# Substitutions in a minibinder against Flavobacterium DMP19

Target, the DNA mimic protein DMP19 C-terminal domain-containing protein: MNENLSNSDLIDFVYYEIACEKMKAIDFSNYAEWKKVVSEMALPIATVYRIGILNQQVMNGGFIQYFDNGYGIFAQETVEDFKRIGAHLSFEILNRCLTLINPKGYEAERFFELVSNQEYESYESLFTKELNELDRKYFNLDDDENLEDLLAAYLRQSQI

Starting binder, 82 residues: MSEVERFLRRLLEEIIEEAEDNDDLPDEVEEEIEEFTDDPELQKILLRAALNAIRAVQRGGEGAKPDPDLTIFDVVRQLARR

This is the structural model for those sequences.
């Protein structure tokens, strides 16, 4: 790992120059293909990618947008990513989101179908307030949890 | 750039400029979308993107400026799934 890169530059390098390069030719409308290609990446690369796309979506339009745009196909893996890098507050926030949209605890193929078909839309009006509150918690994490530093530390400890 | 992409870019730029100070913008963008297309599935996809962008601008802070390129990528992907 190049220790001369800042945390931000290291994360950007792995995200754009490694993860996104592996996906240049995929059909992103094929969610099974998209998820499969990400799952075949080395774990540290996939971790950066899944957390990166979650951060982009939540910062752009909140957790509602993250799920509306189909990124929920990665949500259960991203929960484990947060846990693995020690991002315990981010873990709790995303896990709470999953409790709201997946109250029956579906896994694997049923969860993939739930989020791919956006079947949770029948609950959206009920959950909008709660998801907006979780957005605010996520935006304020830098006071208590620095996600960029945790992710960079994980990358520096990893053999890519 | 497709006709949908050009419409959505213009709409997102309007949202970024106006949403903080325009409480009527959700109704206005819905009307603009209805004028753009009669396809209810396209209307739904565009409206969700627009409302998410409005909410982001009105919330303020780090998430206050939607990135039109990201939104357009996500909408185009959703249209390809139809």
């Amino acid at each position: 790992m190049n220790e001369n890169l800042s945390n931000s530059d290291l994360i950007d390098f792995v995200y754009y120059e490694i993860a996104c390069e592996k996906m240049k030719a995929i059909d992103f409308s094929n969610y099974a293909e998209w998820k499969k290609v990400v799952s075949e990446m080395a774990l540290p690369i996939a971790t950066v990618y899944r957390i990166g796309i979650l951060n982009q979506q939540v910062m752009n339009g909140g957790f509602i947008q993250y799920f509306d745009n189909g990124y929920g196909i990665f949500a259960q893996e991203t929960v484990e990513d947060f846990k693995r890098i020690g991002a315990h507050l981010s873990f709790e926030i995303l896990n709470r989101c999953l409790t709201l949209i997946n109250p029956k605890g579906y896994e694997a193929e049923r969860f993939f179908e739930l989020v791919s078909n956006q079947e949770y839309e029948s609950y959206e009006s009920l959950f909008t307030k709660e998801l907006n509150e979780l957005d605010r918690k996520y935006f304020n994490l830098d006071d208590d949890e620095n996600l960029e530093d945790l992710l960079a530390a994980y990358l520096r400890q990893s053999q890519i | 750039m497709s006709e949908v992409e050009r419409f959505l870019r213009r709409l997102l730029e309007e949202i970024i400029e106006e949403a903080e100070d325009n409480d009527d913008l959700p109704d206005e963008v819905e009307e603009e979308i209805e004028e753009f297309t009669d396809d209810p599935e396209l209307q739904k996809i565009l409206l969700r993107a627009a409302l998410n962008a409005i909410r982001a601008v009105q919330r303020g802070g780090e998430g206050a400026k939607p990135d039109p390129d990201l939104t357009i990528f996500d909408v185009v992907r959703q249209l390809a799934r139809r």

The site is a largely helical surface mixing aromatic and polar side chains. The binder's third helix lies along target I64, Q65, D68 and F139, with salt bridges to E121. Its fourth helix meets target F28, Y31, W34, Q57, N69 and Y71.

Every structure and outcome here is computed, with no laboratory measurement behind it. Each mutant is made from and compared with the working design, the best one so far.

## 1. G63K

G63K is predicted to be severely damaging. Binder G63, in the loop between helices 3 and 4, only grazes target M59 and N60. With lysine there, no reliable complex emerges. The long, charged side chain may not suit its present surroundings, but the contacts do not show why.

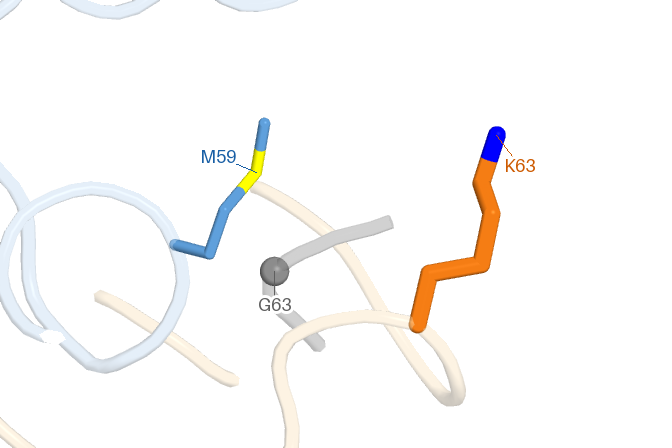
G63K laid onto the earlier pose near target M59, with the old side chain gray, the new one orange and target residues blue. The close-ups each come from a single predicted structure, whose polar contacts are dashed; only those that persist from model to model count as bonds in the text.

## 2. K44S+F73E

With K44S+F73E, predicted affinity falls sharply. Binder K44 loses its salt bridge to target E121, and F73 its packing against target F28. Neither replacement finds a lasting partner: serine is short and uncharged, and glutamate is a poor match for an aromatic face. Either loss could be responsible.

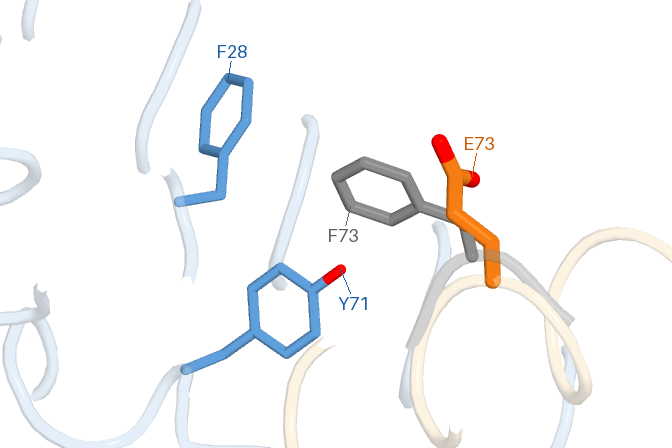
F73E beside target F28 and Y71.

## 3. R59V+Q78L

The calculation favors R59V+Q78L, which becomes the working design. In helix 3, binder R59 rests against target F139, while valine contacts both F139 and R136. A compact, neutral side chain plausibly sits better beside a target arginine. In helix 4, L78 trades glutamine's hydrogen bond to target N69 for packing on the same residue. Binder R55 also gains a hydrogen bond and packing with target N132. Neither substitution can be credited alone.

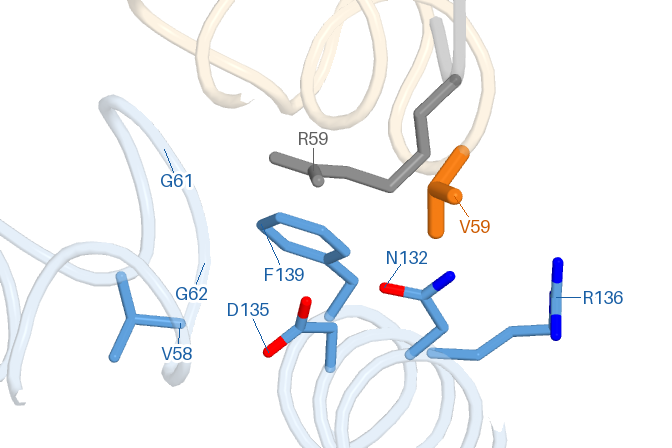
R59V among target residues including D135, R136 and F139.

## 4. G60S+R81L

G60S+R81L is expected to hurt binding. Serine at binder position 60 turns a glancing contact with target F139 into packing. Near the end of helix 4, L81 still lies against target S29 and Y31 but cannot make arginine's hydrogen bond to the S29 backbone. That lost bond is a plausible cost, though serine may contribute.

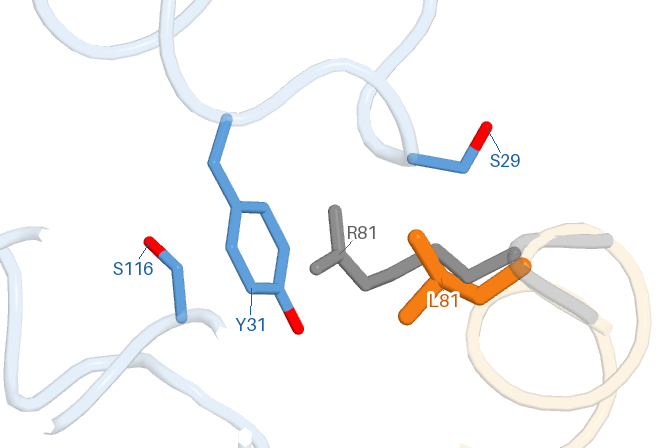
R81L beside target S29, Y31 and S116.

## 5. L70I+F73L

Predicted affinity falls with L70I+F73L, both in helix 4. Binder I70 preserves leucine's packing on target Q56 and N60, whereas L73 loses phenylalanine's hold on target F28. Position 73 is the likelier cause, suggesting that hydrophobicity alone cannot replace the ring's reach and flat face.

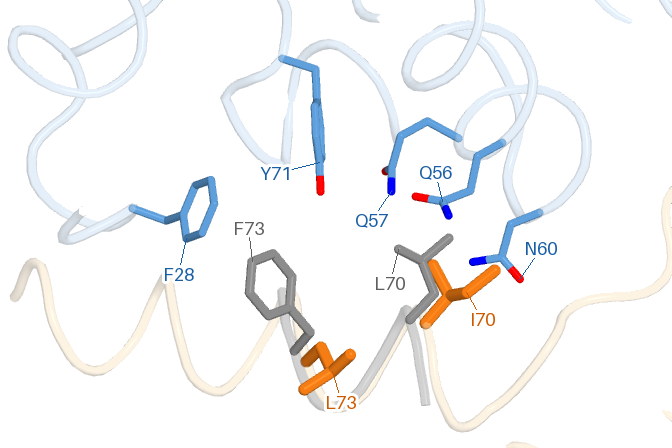
L70I+F73L with target F28, Q56, Q57, N60 and Y71.

## 6. K44Q+R55Q

K44Q+R55Q is strongly disfavored by the calculation. Binder K44 again gives up its salt bridge to target E121. R55 has more to lose: it packs against target I64 and N132 and hydrogen-bonds to N132 and the G61 backbone. Neither glutamine keeps a stable contact, probably for lack of length and charge, and the two effects cannot be separated.

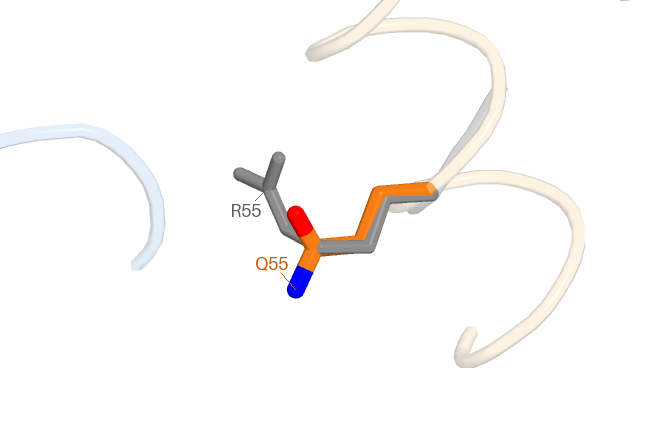
R55Q, with the old binder laid onto the new pose and no target residue within drawing range.

## 7. K65T+D74N

K65T+D74N is predicted to weaken binding. In the binder loop, K65 makes a backbone-to-backbone hydrogen bond with target M59. Threonine loses it, perhaps by shifting the loop. In helix 4, D74 hydrogen-bonds to target Q57, N69 and Y71, but asparagine keeps only the Y71 bond, along with the packing. Replacing an acceptor oxygen with a donor group likely mismatches this cluster, although either substitution could account for the decline.

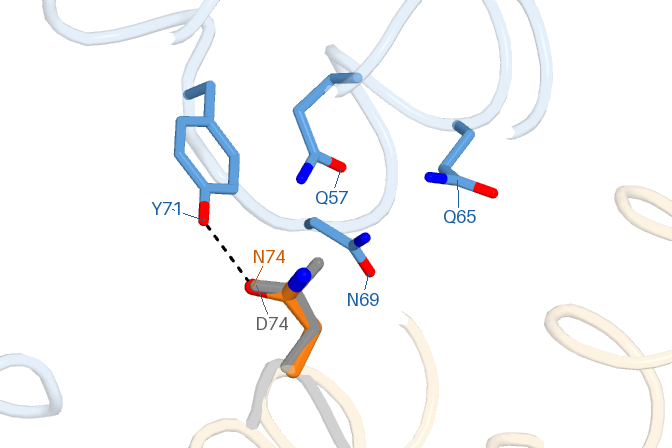
D74N among target Q57, Q65, N69 and Y71.

## 8. R55P

For R55P, predicted affinity drops steeply, and the binder has no dependable placement. Proline cannot reproduce arginine's contacts with target G61, I64 and N132. Lacking a backbone NH, it may also distort helix 3.

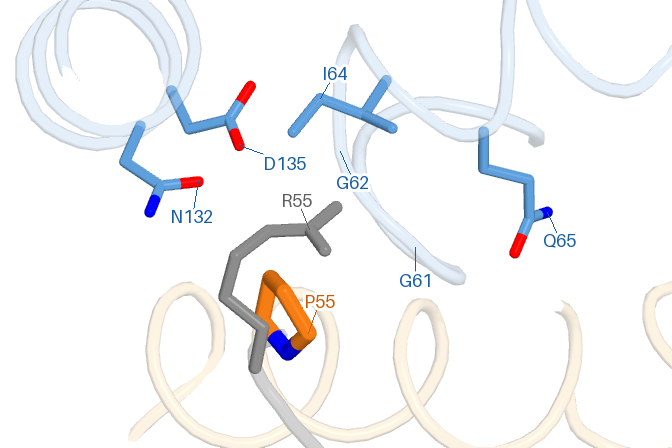
R55P laid onto the earlier pose near target G61, I64, N132 and D135.

## 9. D74Q

D74Q is expected to hurt badly, leaving no trustworthy bound arrangement. Glutamine removes the charge and adds a carbon to the side chain that bonds with target Q57, N69 and Y71. Together with the asparagine mutant, this suggests that the cluster needs a short carboxylate.

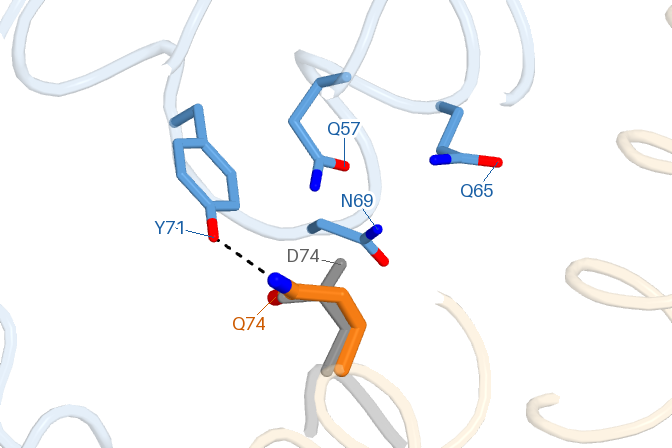
D74Q with target Q57, Q65, N69 and Y71.

## 10. R55Y

The calculation strongly disfavors R55Y and settles on no convincing complex. Tyrosine is large and can hydrogen-bond, but its rigid, neutral ring probably cannot follow arginine's path past target I64 while bonding to G61 and N132. Since tyrosine is compatible with a helix, the problem at position 55 appears to go beyond backbone distortion.

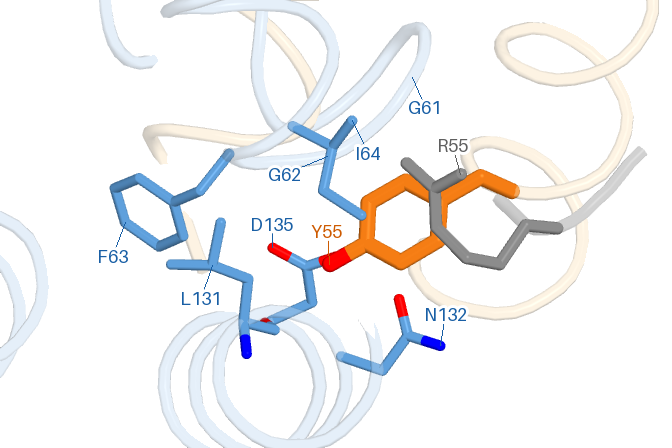
R55Y laid onto the earlier pose near target G61, F63, I64, L131 and N132.

## 11. F73Y

F73Y lowers predicted affinity. Where binder F73 packs against target F28, tyrosine only brushes F28 and Y71, and nearby binder R77 loses packing on target S29 and Y31. The added hydroxyl finds no hydrogen bond and may displace the ring. Aromatic character alone seems insufficient.

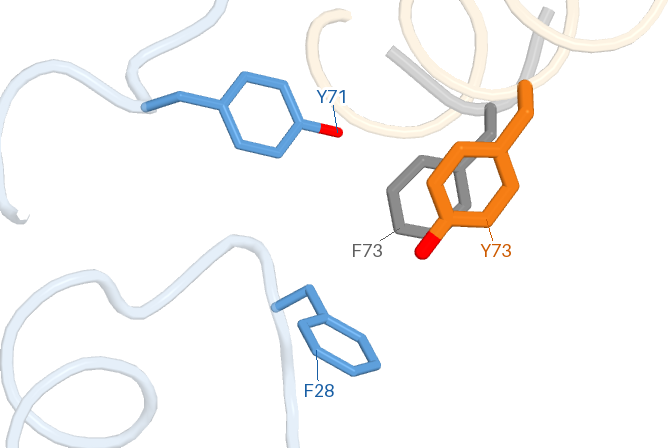
F73Y next to target F28 and Y71.

## 12. K44H+D67Y

K44H+D67Y is predicted to be highly damaging, and its docking is uncertain. Histidine, shorter and mostly neutral, is a poor stand-in for binder K44 opposite target E121. Binder D67 has only marginal contact with target N60, but it lies just before helix 4, where a bulky ring might disturb the loop. The cause remains unresolved.

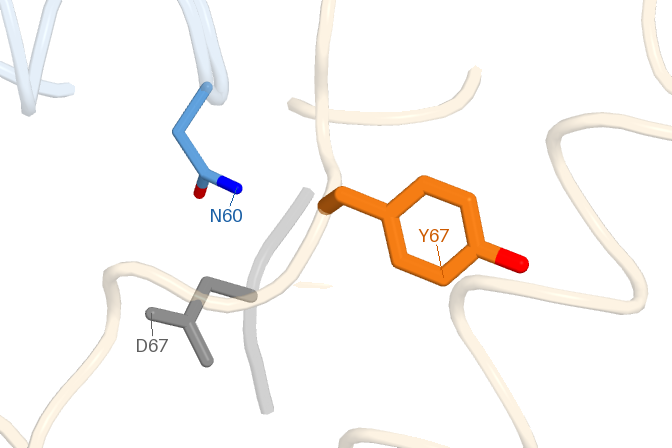
D67Y near target N60.

## 13. A56P+L78Q

With A56P+L78Q, predicted binding weakens greatly and no clear binding mode remains. Binder A56 fits against target G61, and L78 against target N69. Glutamine at 78 is compatible with the starting complex, so suspicion falls mainly on proline disrupting helix 3, though it is not tested alone.

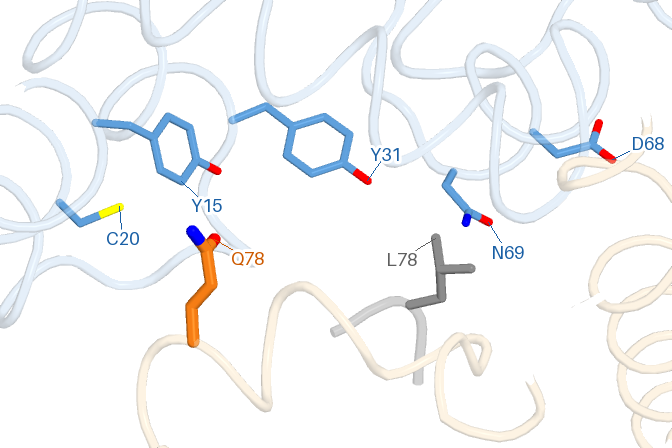
L78Q laid onto the earlier pose near target Y31, D68 and N69.

## 14. R55I+R81V

R55I+R81V brings a large fall in predicted affinity. Binder I55 just skims target N132, losing arginine's hydrogen bonds and its packing on I64. V81 keeps contact with target S29 but loses the backbone bond and the packing on Y31. Short, branched hydrophobes appear unable to replace these long donors, though each one's share is unknown.

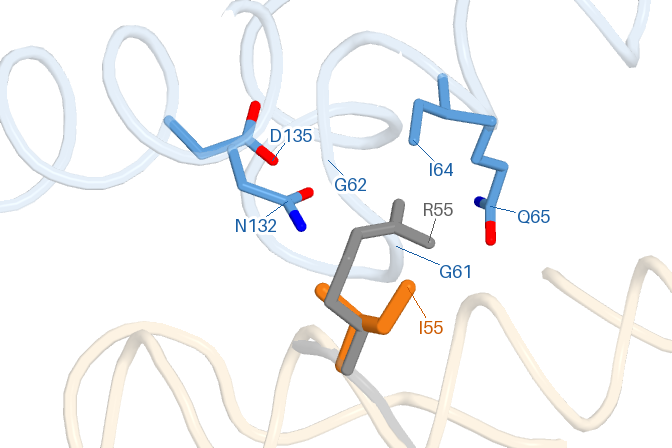
R55I near target G61, I64, N132 and D135.

## 15. G63K

G63K, now in the R59V+Q78L background, is predicted to strengthen binding and is carried forward. Glycine only grazes target M59, whereas lysine packs along target F139 and hydrogen-bonds to its backbone and to N140. Binder R77 loses its packing on target Y31, as in several disfavored mutants, so that loss alone need not be costly.

The reversal from the first mutant shows that background matters. One inference is that binder R59 crowds or repels a lysine approaching target F139, while V59 leaves room. A role for L78 is not excluded.

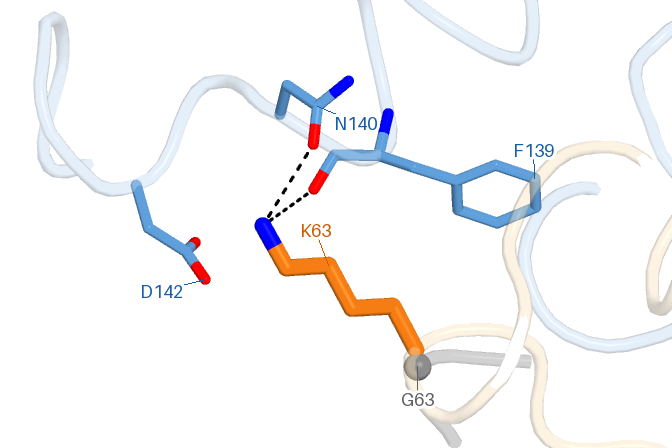
G63K with target F139, N140 and D142.

## 16. K63T

K63T is heavily disfavored by the calculation, with no well-defined complex. Threonine is probably too short for lysine's bonds to target F139 and N140. Since glycine supports a complex without those bonds, threonine's branching may also strain the binder loop.

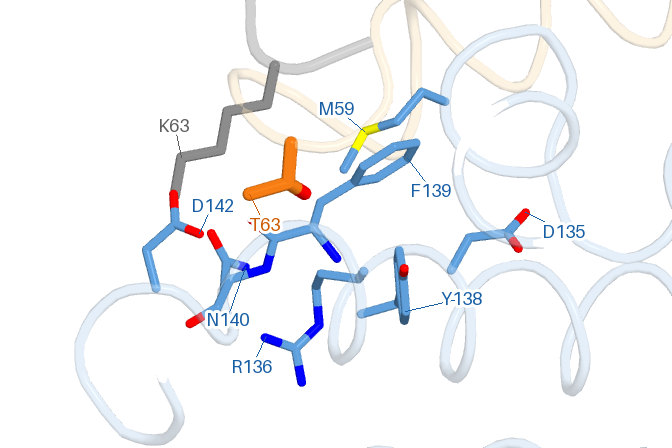
K63T laid onto the earlier pose near target M59, F139, N140 and D142.

## 17. D67R+R77A

D67R+R77A is expected to weaken binding considerably. Binder position 67 keeps its backbone hydrogen bond to target N60. R77 packs among target F28, S29, W34 and Y71 and bonds to Y31 and the N69 backbone, while alanine retains only faint contact with F28 and S29. Emptying this aromatic pocket is the likelier cause, although the charge reversal at 67 may contribute.

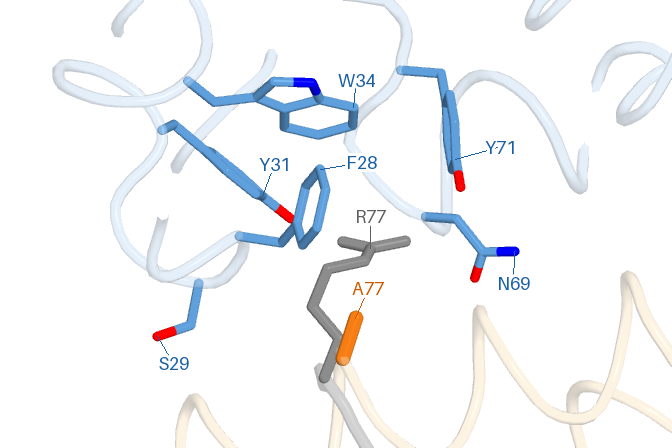
R77A among target F28, S29, Y31, W34, N69 and Y71.

## 18. L51Y

L51Y is predicted to be tolerated, with essentially no change, and is not kept. Binder L51 in helix 3 hardly reaches target E124, and tyrosine makes no persistent contact. The position appears peripheral.

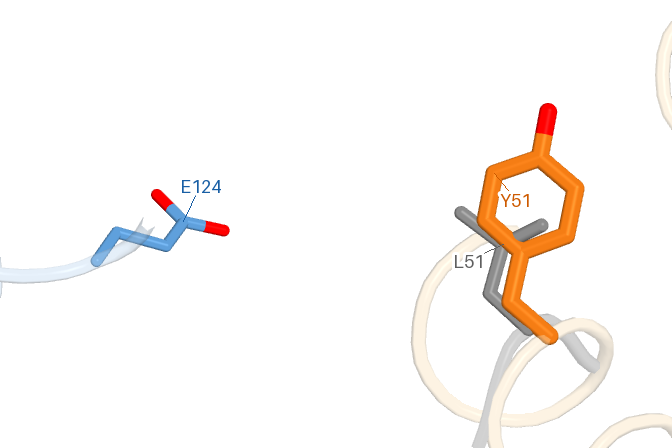
L51Y near target E124.

## The resulting design

The best design carries R59V+G63K+Q78L. Its interface is modelled with confidence, and its predicted affinity is far above that of the start.

Final sequence: MSEVERFLRRLLEEIIEEAEDNDDLPDEVEEEIEEFTDDPELQKILLRAALNAIRAVQVGGEKAKPDPDLTIFDVVRLLARR

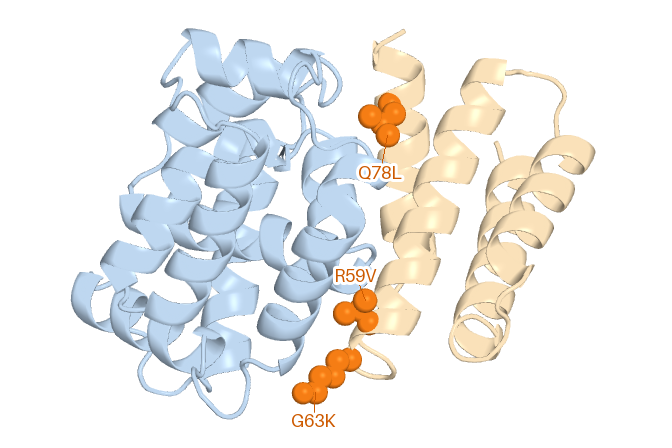
The final complex, with the target pale blue, the binder pale orange and the side chains that differ from the start as orange spheres.

## What this target wants

On binder helix 4, the predictions favor a short carboxylate at 74 for target Q57, N69 and Y71, and phenylalanine at 73 against target F28. With less certainty, because they change only in pairs, they favor arginine at 77 in the aromatic pocket and at 81 for the target S29 backbone.

On helix 3, they favor arginine at 55, lying against target I64 and N132. Binder N52 and R48 engage target D68 in the final model but are untested. Every mutant replacing binder K44 is disfavored, yet each carries a second substitution, and the salt bridge to target E121 is absent from the final model.

The predicted gains come from hydrophobic V59 and L78 together, followed by a long donor, lysine, at loop position 63 to reach target F139 and N140. The calculation argues against pairing that lysine with the original R59 and Q78, placing threonine at 63 or proline in helix 3, and trading the interface's hydrogen-bonding arginines for short or hydrophobic side chains.